The target is the protein component of ribonuclease P from sulfur-oxidizing symbionts. Its site spans a helix near the N-terminus, a partly hydrophobic sheet, a lysine-rich loop and the polar C-terminal tail. The binder is an antibody Fv. Every structure and binding effect described here is computed rather than measured.

Target sequence: MIIKPFRRTQRLLTAADYQRVFKKPLRSVDSSFMVLARKNSGGCARLGLAIAKKQLKRAVDRNRVKRVIRESFRQQAELLQGYDFVVLARRDTQQHNNDKLTASLERHWRKLTQPASNQPDKTNTDHQRS

Starting design: VH: QLQLQESGPGLVKPSETLTLTCTVSGGSVSSDMYVYVWIRQPPGKGLEWIGHILSDIFDNYNPSLKSRVTVSVDTSKNQFSLKLNSVAATDTALYYCARTALSDLFNGPRIWGQGTLVTVSS VL: QSALTQPASVSGSPGQSITISCTGTSSDIDLLTLLSWYQQHPGKAPELMIYKVSKRPSGVSDRFSGSKSGNTASLTISGLQAEDEADYYCSSVTFPFTVVFGGGTKLTVL

The two are predicted to dock like this:
């Protein structure tokens, strides 16, 4: 079975891309991940990762978690269309096996794309914007 | 009104561990909407970002310090802390704590403490 | 060693306009997209003057403006006043989350 590649059009590529999601996110959090989402212009889904080295000290663990996130994202591409996501790994992520991580991500994807439950948290800011 | 106040030793001996604490009033360190930041400034020199923390969710550090530095929160005291291991004279600096909203993570903090001077000397 | 380079000092006379530059030392063009400027008076904490290249936080005078061209960002201070004498730092994010500061520029008002 041929697995579709994770293309550049499916990635958040710049700090500005990440900032846009952080500015007014929908949020979902559990023991494995914090997942932030924001609607985009109706295009394909895009994914950014925030896997801190201090939280996941071994490179093999960081690479495993990144692969699990990317594969789950790719498998859900139709559900996720029209949204940009940032996935932040929490400190417990390396203690969880791939099945638990995948189940967590699937719950987050469904929660964040539900129309009836999607209201962004109020943005707190220390700046006033022009 | 939100206030940040650094506290800790003014003098630390080489090879010891520096611990600084920032006390937060008018806000909560357990909130996942605010990022708490440490920045330092050696005497007569420029600003250097040390690291930051979002609640107990994620933390990031300056690559030049990452093997020696940890930022943590204490929700019971509404404080966050900096721990810097194996200090040397080059760690002598004015240390600031700061806050930025998650929505402004890449824009930088607007709210800063007063700073506390730490001297590393025998 | 910083990815952002600033001149060590600039000077100007009251009433004039001056510009402080901040040049990226890497080919990462994203480095200047979310650039901030801080003002620091002696003995005081830094104050955010500009973010996102050209945005002013509330309470910052419109005499302060920011721009970029190519791999160089600029802070312009018009109508220079004695209280503008301070150190100025640019700051940005090296993707994904590492914050960097320029070396700082001392502004002297003559």
């Amino acid at each position: 079975m041929i697995i579709k590649p994770f293309r550049r059009t499916q990635r958040l590529l710049t700090a500005a891309d990440y900032q846009r999601v952080f500015k007014k996110p929908l949020r979902s959090v559990d023991s494995s991940f914090m997942v932030l989402a924001r609607k985009n212009s109706g295009g394909c889904a895009r994914l950014g990762l925030a896997i801190a080295k201090k939280q996941l000290k071994r490179a093999v663990d960081r690479n495993r978690v990144k692969r699990v996130i990317r594969e789950s994202f790719r498998q859900q591409a139709e559900l996720l269309q029209g949204y940009d996501f940032v996935v932040l790994a929490r400190r417990d992520t390396q203690q969880h096996n791939n099945d638990k991580l995948t189940a967590s991500l699937e719950r987050h994807w469904r929660k964040l794309t539900q129309p009836a439950s999607n209201q962004p948290d109020k943005t707190n800011t220390d700046h006033q914007r022009s | 009104q939100l206030q940040l106040q650094e506290s800790g030793p003014g003098l630390v001996k080489p090879s010891e561990t520096l611990t600084l604490t920032c006390t937060v009033s008018g806000g909560s360190v357990s909130s996942d909407m605010y990022v708490y930041v440490w920045i330092r400034q050696p005497p007569g020199k420029g600003l250097e970002w040390i690291g930051h923390i979002l609640s107990d969710i994620f933390d990031n550090y300056n690559p030049s310090l990452k093997s020696r530095v940890t930022v943590s929160v204490d929700t019971s005291k509404n404080q966050f802390s900096l721990k810097l291991n194996s200090v040397a004279a080059t760690d002598t600096a004015l240390y600031y704590c700061a806050r930025t909203a998650l929505s402004d993570l890449f824009n930088g903090p607007r709210i800063w403490g007063q700073g506390t001077l730490v001297t590393v000397s025998s | 060693q910083s990815a952002l380079t600033q001149p060590a000092s600039v000077s100007g006379s009251p009433g004039q306009s001056i510009t402080i530059s901040c040049t990226g030392t890497s080919s990462d063009i994203d480095l200047l997209t979310l650039l901030s400027w801080y003002q620091q008076h002696p003995g005081k904490a830094p104050e955010l003057m500009i973010y996102k290249v050209s945005k002013r936080p509330s309470g910052v005078s419109d005499r302060f403006s920011g721009s970029k061209s190519g791999n160089t960002a600029s802070l312009t201070i018009s109508g220079l006043q004695a209280e503008d004498e301070a150190d100025y730092y640019c700051s940005s994010v090296t993707f994904p989350f590492t914050v960097v500061f320029g070396g700082g520029t001392k502004l002297t008002v003559l």

Numbering is sequential along each chain and follows no antibody scheme. Binder residues are marked heavy or light, and all others belong to the target.

Introducing heavy F58V and heavy Y61I into the starting design sharply lowers its predicted affinity. Originally, heavy Phe58 in CDR-H2 rests on target Leu88, and heavy Tyr61 lies against Lys54. The mutant cannot be placed reliably on the target. Smaller, branched side chains may fail to replace the aromatic surfaces, but the two effects cannot be separated. Neither edit is kept.

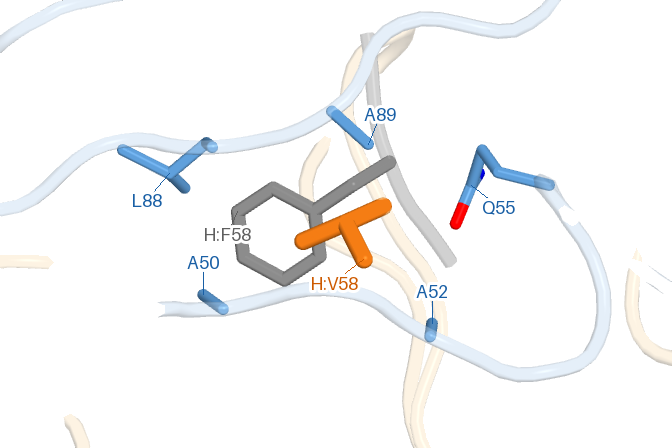
Heavy F58V near target Ala50, Gln55 and Leu88, with the old side chain gray, the new one orange and the target residues blue. Here and below, any dashes link polar atoms that lie close in one sampled model; a bond that most other predictions lack is treated as absent in the text.

Predicted binding by the heavy L102I mutant trails that of the starting design. Both side chains at this CDR-H3 position touch target Phe22, so the contacts do not explain the loss. Isoleucine branches closer to the backbone and may fit less comfortably. Leucine stays.

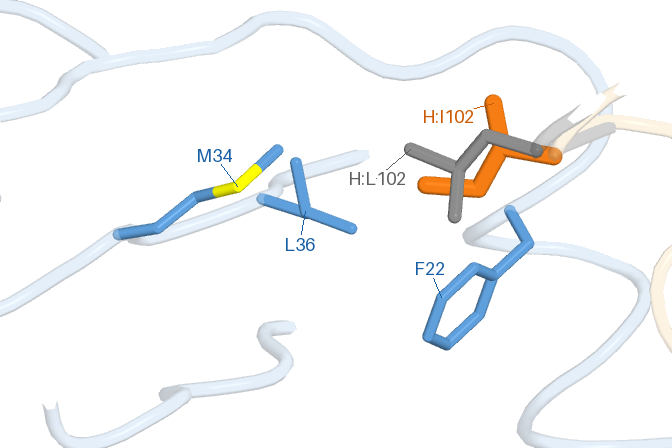
Heavy L102I beside target Phe22, Met34 and Leu36.

If heavy D59E and light D30E are tested together, they should come out ahead of the starting design. Heavy residue 59 trades a salt bridge with Arg91 for packing against Lys54, while light residue 30 in CDR-L1 stays against Thr14. Elsewhere, heavy Asp104 gains a salt bridge to Lys23, and light Lys52 no longer sits near that like charge. Better electrostatics may contribute, though neither edit can be credited alone. Both are carried forward.

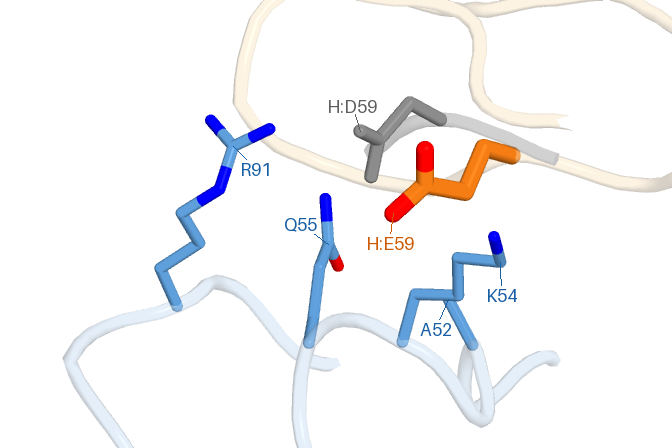
Heavy D59E with target Lys54, Gln55 and Arg91.

Computed affinity following light S58M is essentially unchanged. This CDR-L2 position keeps its backbone hydrogen bond to His127, which needs no particular side chain. Methionine adds contact with Gln128, while heavy Phe106 loses contact with Tyr18. Serine is retained.

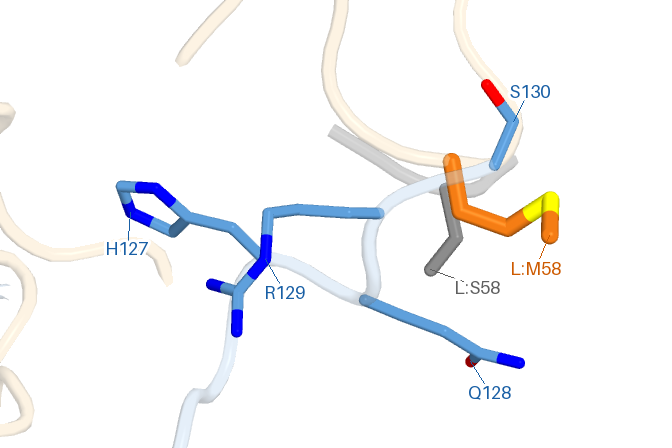
Light S58M alongside target His127, Gln128 and Arg129.

Heavy D56G, compared with the best design so far, produces looser predicted binding. The CDR-H2 aspartate forms a salt bridge with Arg90 and backbone hydrogen bonds with Gln55 and Arg91, whereas glycine only grazes these residues. Losing the charge and making the loop more flexible probably both cost something, and the edit is dropped.

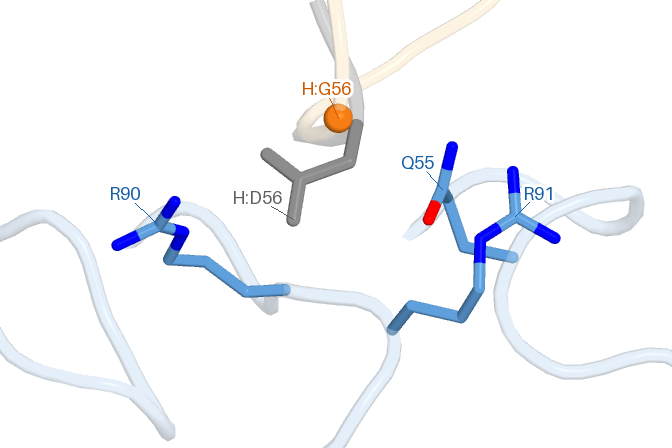
Heavy D56G next to target Gln55, Arg90 and Arg91.

Introducing light E30L greatly lowers the modelled affinity. Glutamate lies against Thr14, but leucine finds no lasting partner. The salt bridge from heavy Asp104 to Lys23 and a hydrogen bond from heavy Thr70 to Lys54 also disappear, suggesting that this position influences how the whole Fv sits. Glutamate stays.

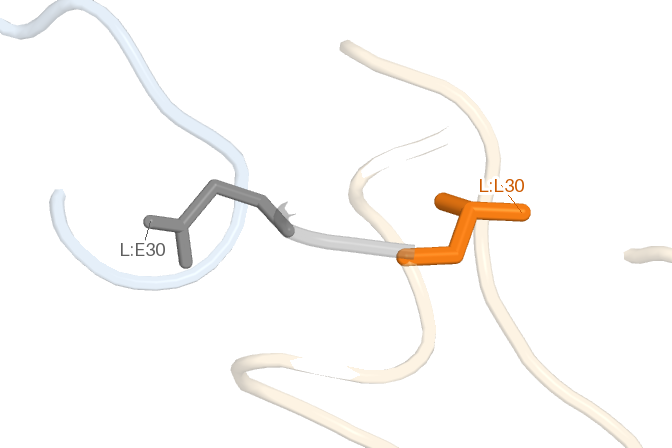
Light E30L, with the old binder laid onto the new pose and no target residue close enough to draw.

Predicted binding by the heavy I57F mutant surpasses that of the best design so far. Isoleucine touches Leu88 and makes a backbone hydrogen bond to Gln55. Phenylalanine spreads over Val29, Met34, Leu88 and Arg90, while heavy Phe58 takes up the bond to Gln55. The broad ring appears to cover this hydrophobic part of the sheet more fully, and it is carried forward.

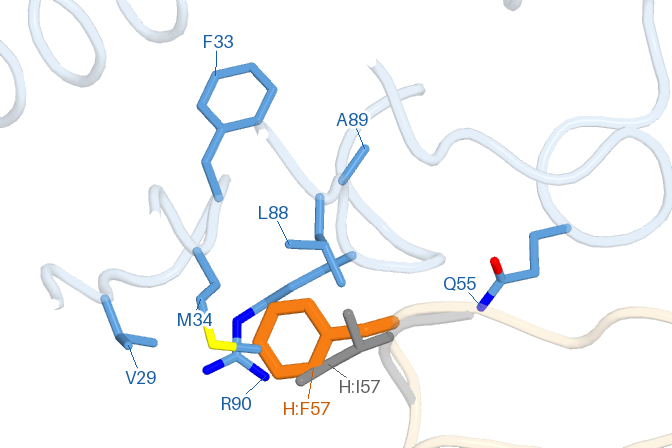
Heavy I57F among target Val29, Met34, Leu88 and Arg90.

A mutant combining heavy F57L and light F97W is expected to come out level with the best design so far. Leucine keeps Met34, Leu88 and Arg90, loses Val29 and forms a backbone hydrogen bond to Gln55. In CDR-L3, tryptophan meets Tyr18, Phe22 and Ala50, just as phenylalanine does. Both edits preserve hydrophobic character, although one could be offsetting the other. Neither is adopted.

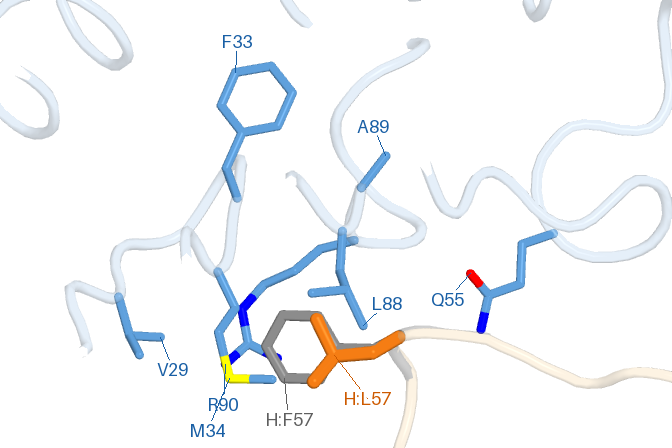
Heavy F57L with target Val29, Met34, Gln55 and Leu88.

Predicted affinity following heavy A101P and heavy D104E turns out about the same. Heavy Ala101 contacts Thr125 and Asp126, and heavy Asp104 pairs with Lys23 and hydrogen-bonds to Thr125 and His127. Neither replacement holds a steady contact, and other CDR-H3 links to the tail vanish too. The contacts do not explain this tolerance, unless the tail contributes little. The edits are left behind.

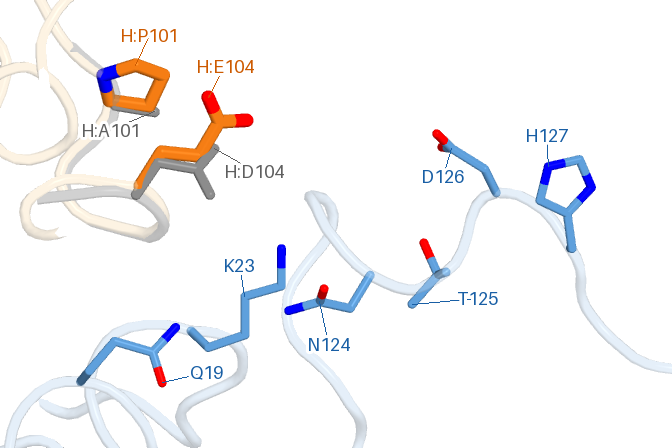
Heavy D104E and A101P near target Lys23, Thr125, Asp126 and His127.

Heavy E59D with light F95K produces tighter modelled binding than the best design so far. Where glutamate touches only Gln55, the restored aspartate nestles against Lys53, Lys54 and Gln55 and hydrogen-bonds to their backbone. Light residue 95 gives up packing with Leu13, Thr14 and Tyr18 and merely brushes Ala15. The shorter acid seems to suit the loop in this pose, but it lacks these bonds in the starting design, so context matters and the credit cannot be assigned. Both edits are kept.

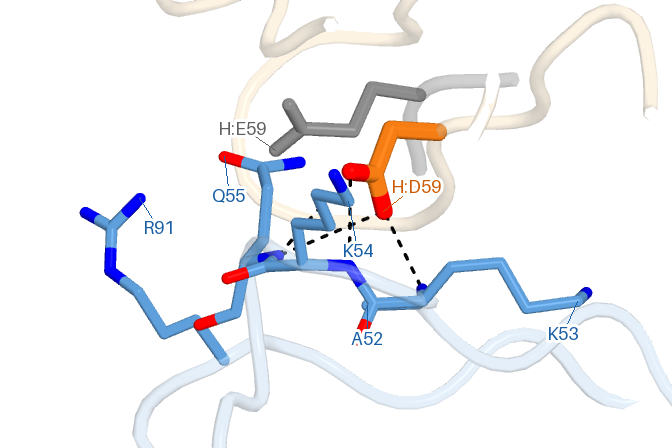
Heavy E59D beside target Lys53, Lys54 and Gln55.

Introducing heavy D32N and light T94A leaves predicted affinity about where it is. In CDR-H1, the salt bridge to Arg27 becomes a hydrogen bond and contact with Met34 persists, so a neutral polar group may suffice. Light residue 94 has no stable target contact in either form. The pair is not retained.

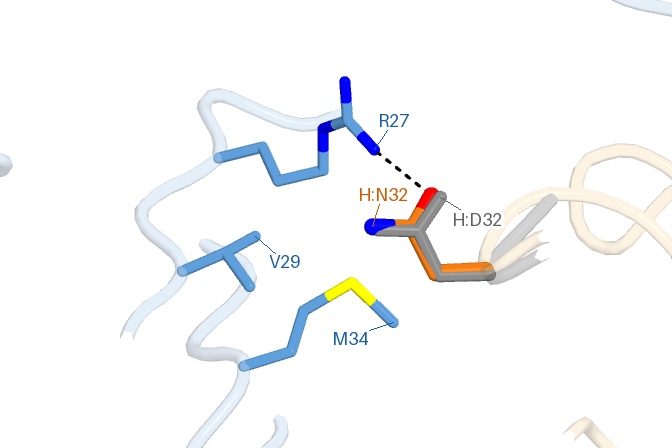
Heavy D32N with target Arg27, Val29 and Met34.

Computed binding by the mutant carrying heavy F58R and heavy R110K falls far behind that of the best design so far. Beforehand, heavy Phe58 sits on Ala50 and Leu88, and heavy Arg110 lies along Asp126 and His127. Afterwards, no dependable pose emerges. Placing a positive charge on a hydrophobic patch beside a basic loop is a plausible cause, but that edit is not isolated. Both are discarded.

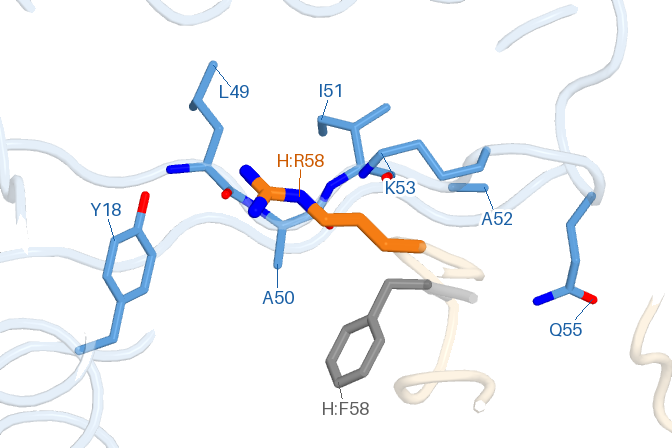
Heavy F58R laid onto the earlier design's pose, near target Ala50, Lys53 and Gln55.

If heavy Y61D and heavy L102M are tested together, they should finish far behind the best design so far. Heavy Tyr61 lies against Lys53 and Lys54, whereas aspartate holds neither despite its complementary charge, and nearby CDR-H2 contacts with Gln55 and Arg90 are lost. Methionine still reaches Phe22. This suggests that the lysines favor a ring against their aliphatic stems, though methionine may share the blame. Neither edit is kept.

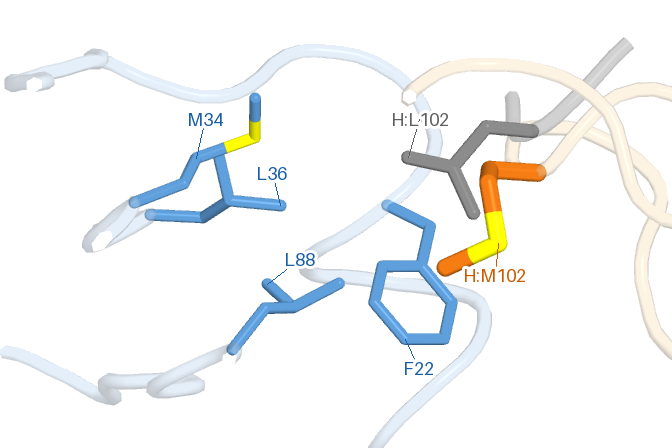
Heavy L102M near target Phe22, Met34, Leu36 and Leu88.

Predicted affinity following the reversion heavy F57I is much lower. Isoleucine retains Met34 and Leu88 but loses Ala89 and Arg90, and heavy Ile53 and heavy Ser55 let go of Gln55. This single edit supports the inference that the ring both covers the sheet and helps seat CDR-H2. Phenylalanine stays.

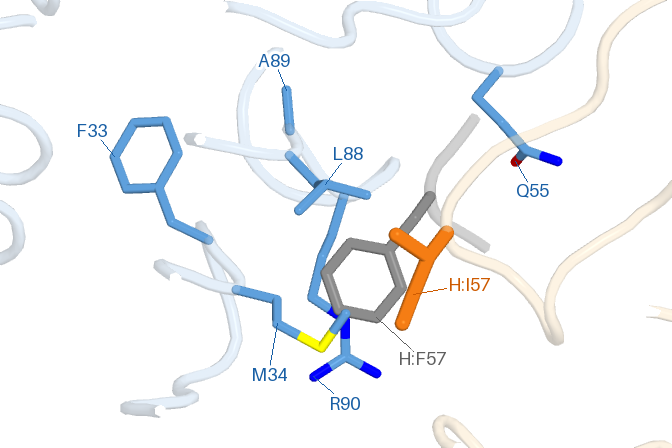
Heavy F57I among target Met34, Leu88, Ala89 and Arg90.

Heavy F58Y with heavy N107Y gives modelled binding equivalent to that of the best design so far. Heavy Tyr58 keeps Ala50, loses Leu88 and adds a backbone hydrogen bond to Gln55. Heavy Tyr107 settles against Gln19, which asparagine scarcely reaches. Retaining a ring at heavy position 58 may explain the tolerance. The edits are not adopted.

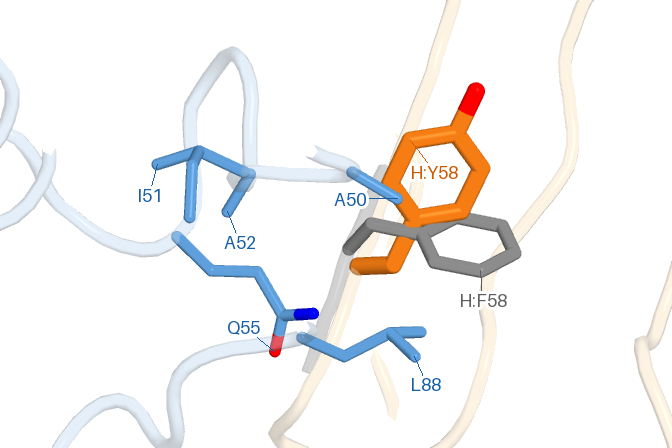
Heavy F58Y beside target Ala50, Gln55 and Leu88.

Introducing light Y51S roughly preserves predicted affinity. The framework tyrosine leans on His127, while serine makes no persistent contact, and CDR-H3 also loses links to Asn124, Thr125 and Asp126. Contacts with the tail again appear dispensable. Tyrosine is retained.

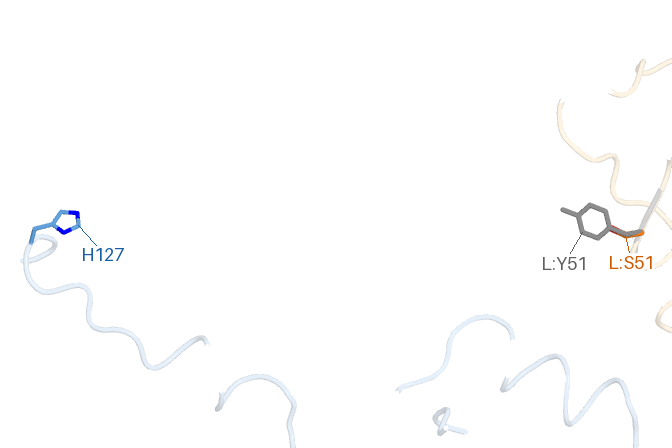
Light Y51S with target His127.

The best design overall is the one obtained with heavy E59D and light F95K, and it is predicted to bind far better than the start. Because heavy position 59 returns to aspartate, its net edits are heavy I57F, light D30E and light F95K.

Final design: VH: QLQLQESGPGLVKPSETLTLTCTVSGGSVSSDMYVYVWIRQPPGKGLEWIGHILSDFFDNYNPSLKSRVTVSVDTSKNQFSLKLNSVAATDTALYYCARTALSDLFNGPRIWGQGTLVTVSS VL: QSALTQPASVSGSPGQSITISCTGTSSDIELLTLLSWYQQHPGKAPELMIYKVSKRPSGVSDRFSGSKSGNTASLTISGLQAEDEADYYCSSVTKPFTVVFGGGTKLTVL

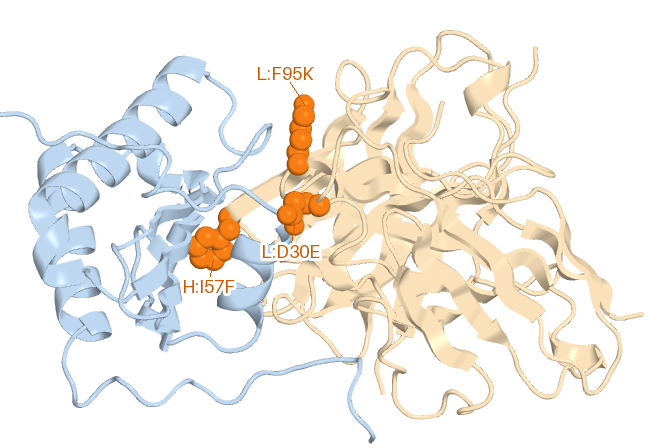
The whole final complex, with the target pale blue, the binder pale orange and the side chains that differ from the start as orange spheres.

The predictions favor a binder whose CDR-H2 covers the target's sheet and holds the adjoining basic loop. Heavy position 57 prefers phenylalanine to isoleucine over Met34, Leu88 and Arg90, with leucine tolerated in one paired mutant. Aromatic residues appear preferable at heavy 58, on Ala50 and Leu88, and at heavy 61, along Lys53 and Lys54, although that evidence comes from paired edits. Aspartate suits heavy 56 opposite Arg90 and, in the final context, heavy 59 against the loop backbone.

At the helix, the favored design keeps leucine at heavy 102 against Phe22, glutamate at light 30 beside Thr14, and aromatic rings at heavy 106 and light 97 over Tyr18 and Phe22. Contacts with the C-terminal tail seem to matter much less. The predictions argue against isoleucine at heavy 57 or 102, glycine at heavy 56, leucine at light 30 and, more tentatively, small branched or charged replacements for the rings at heavy 58 and 61.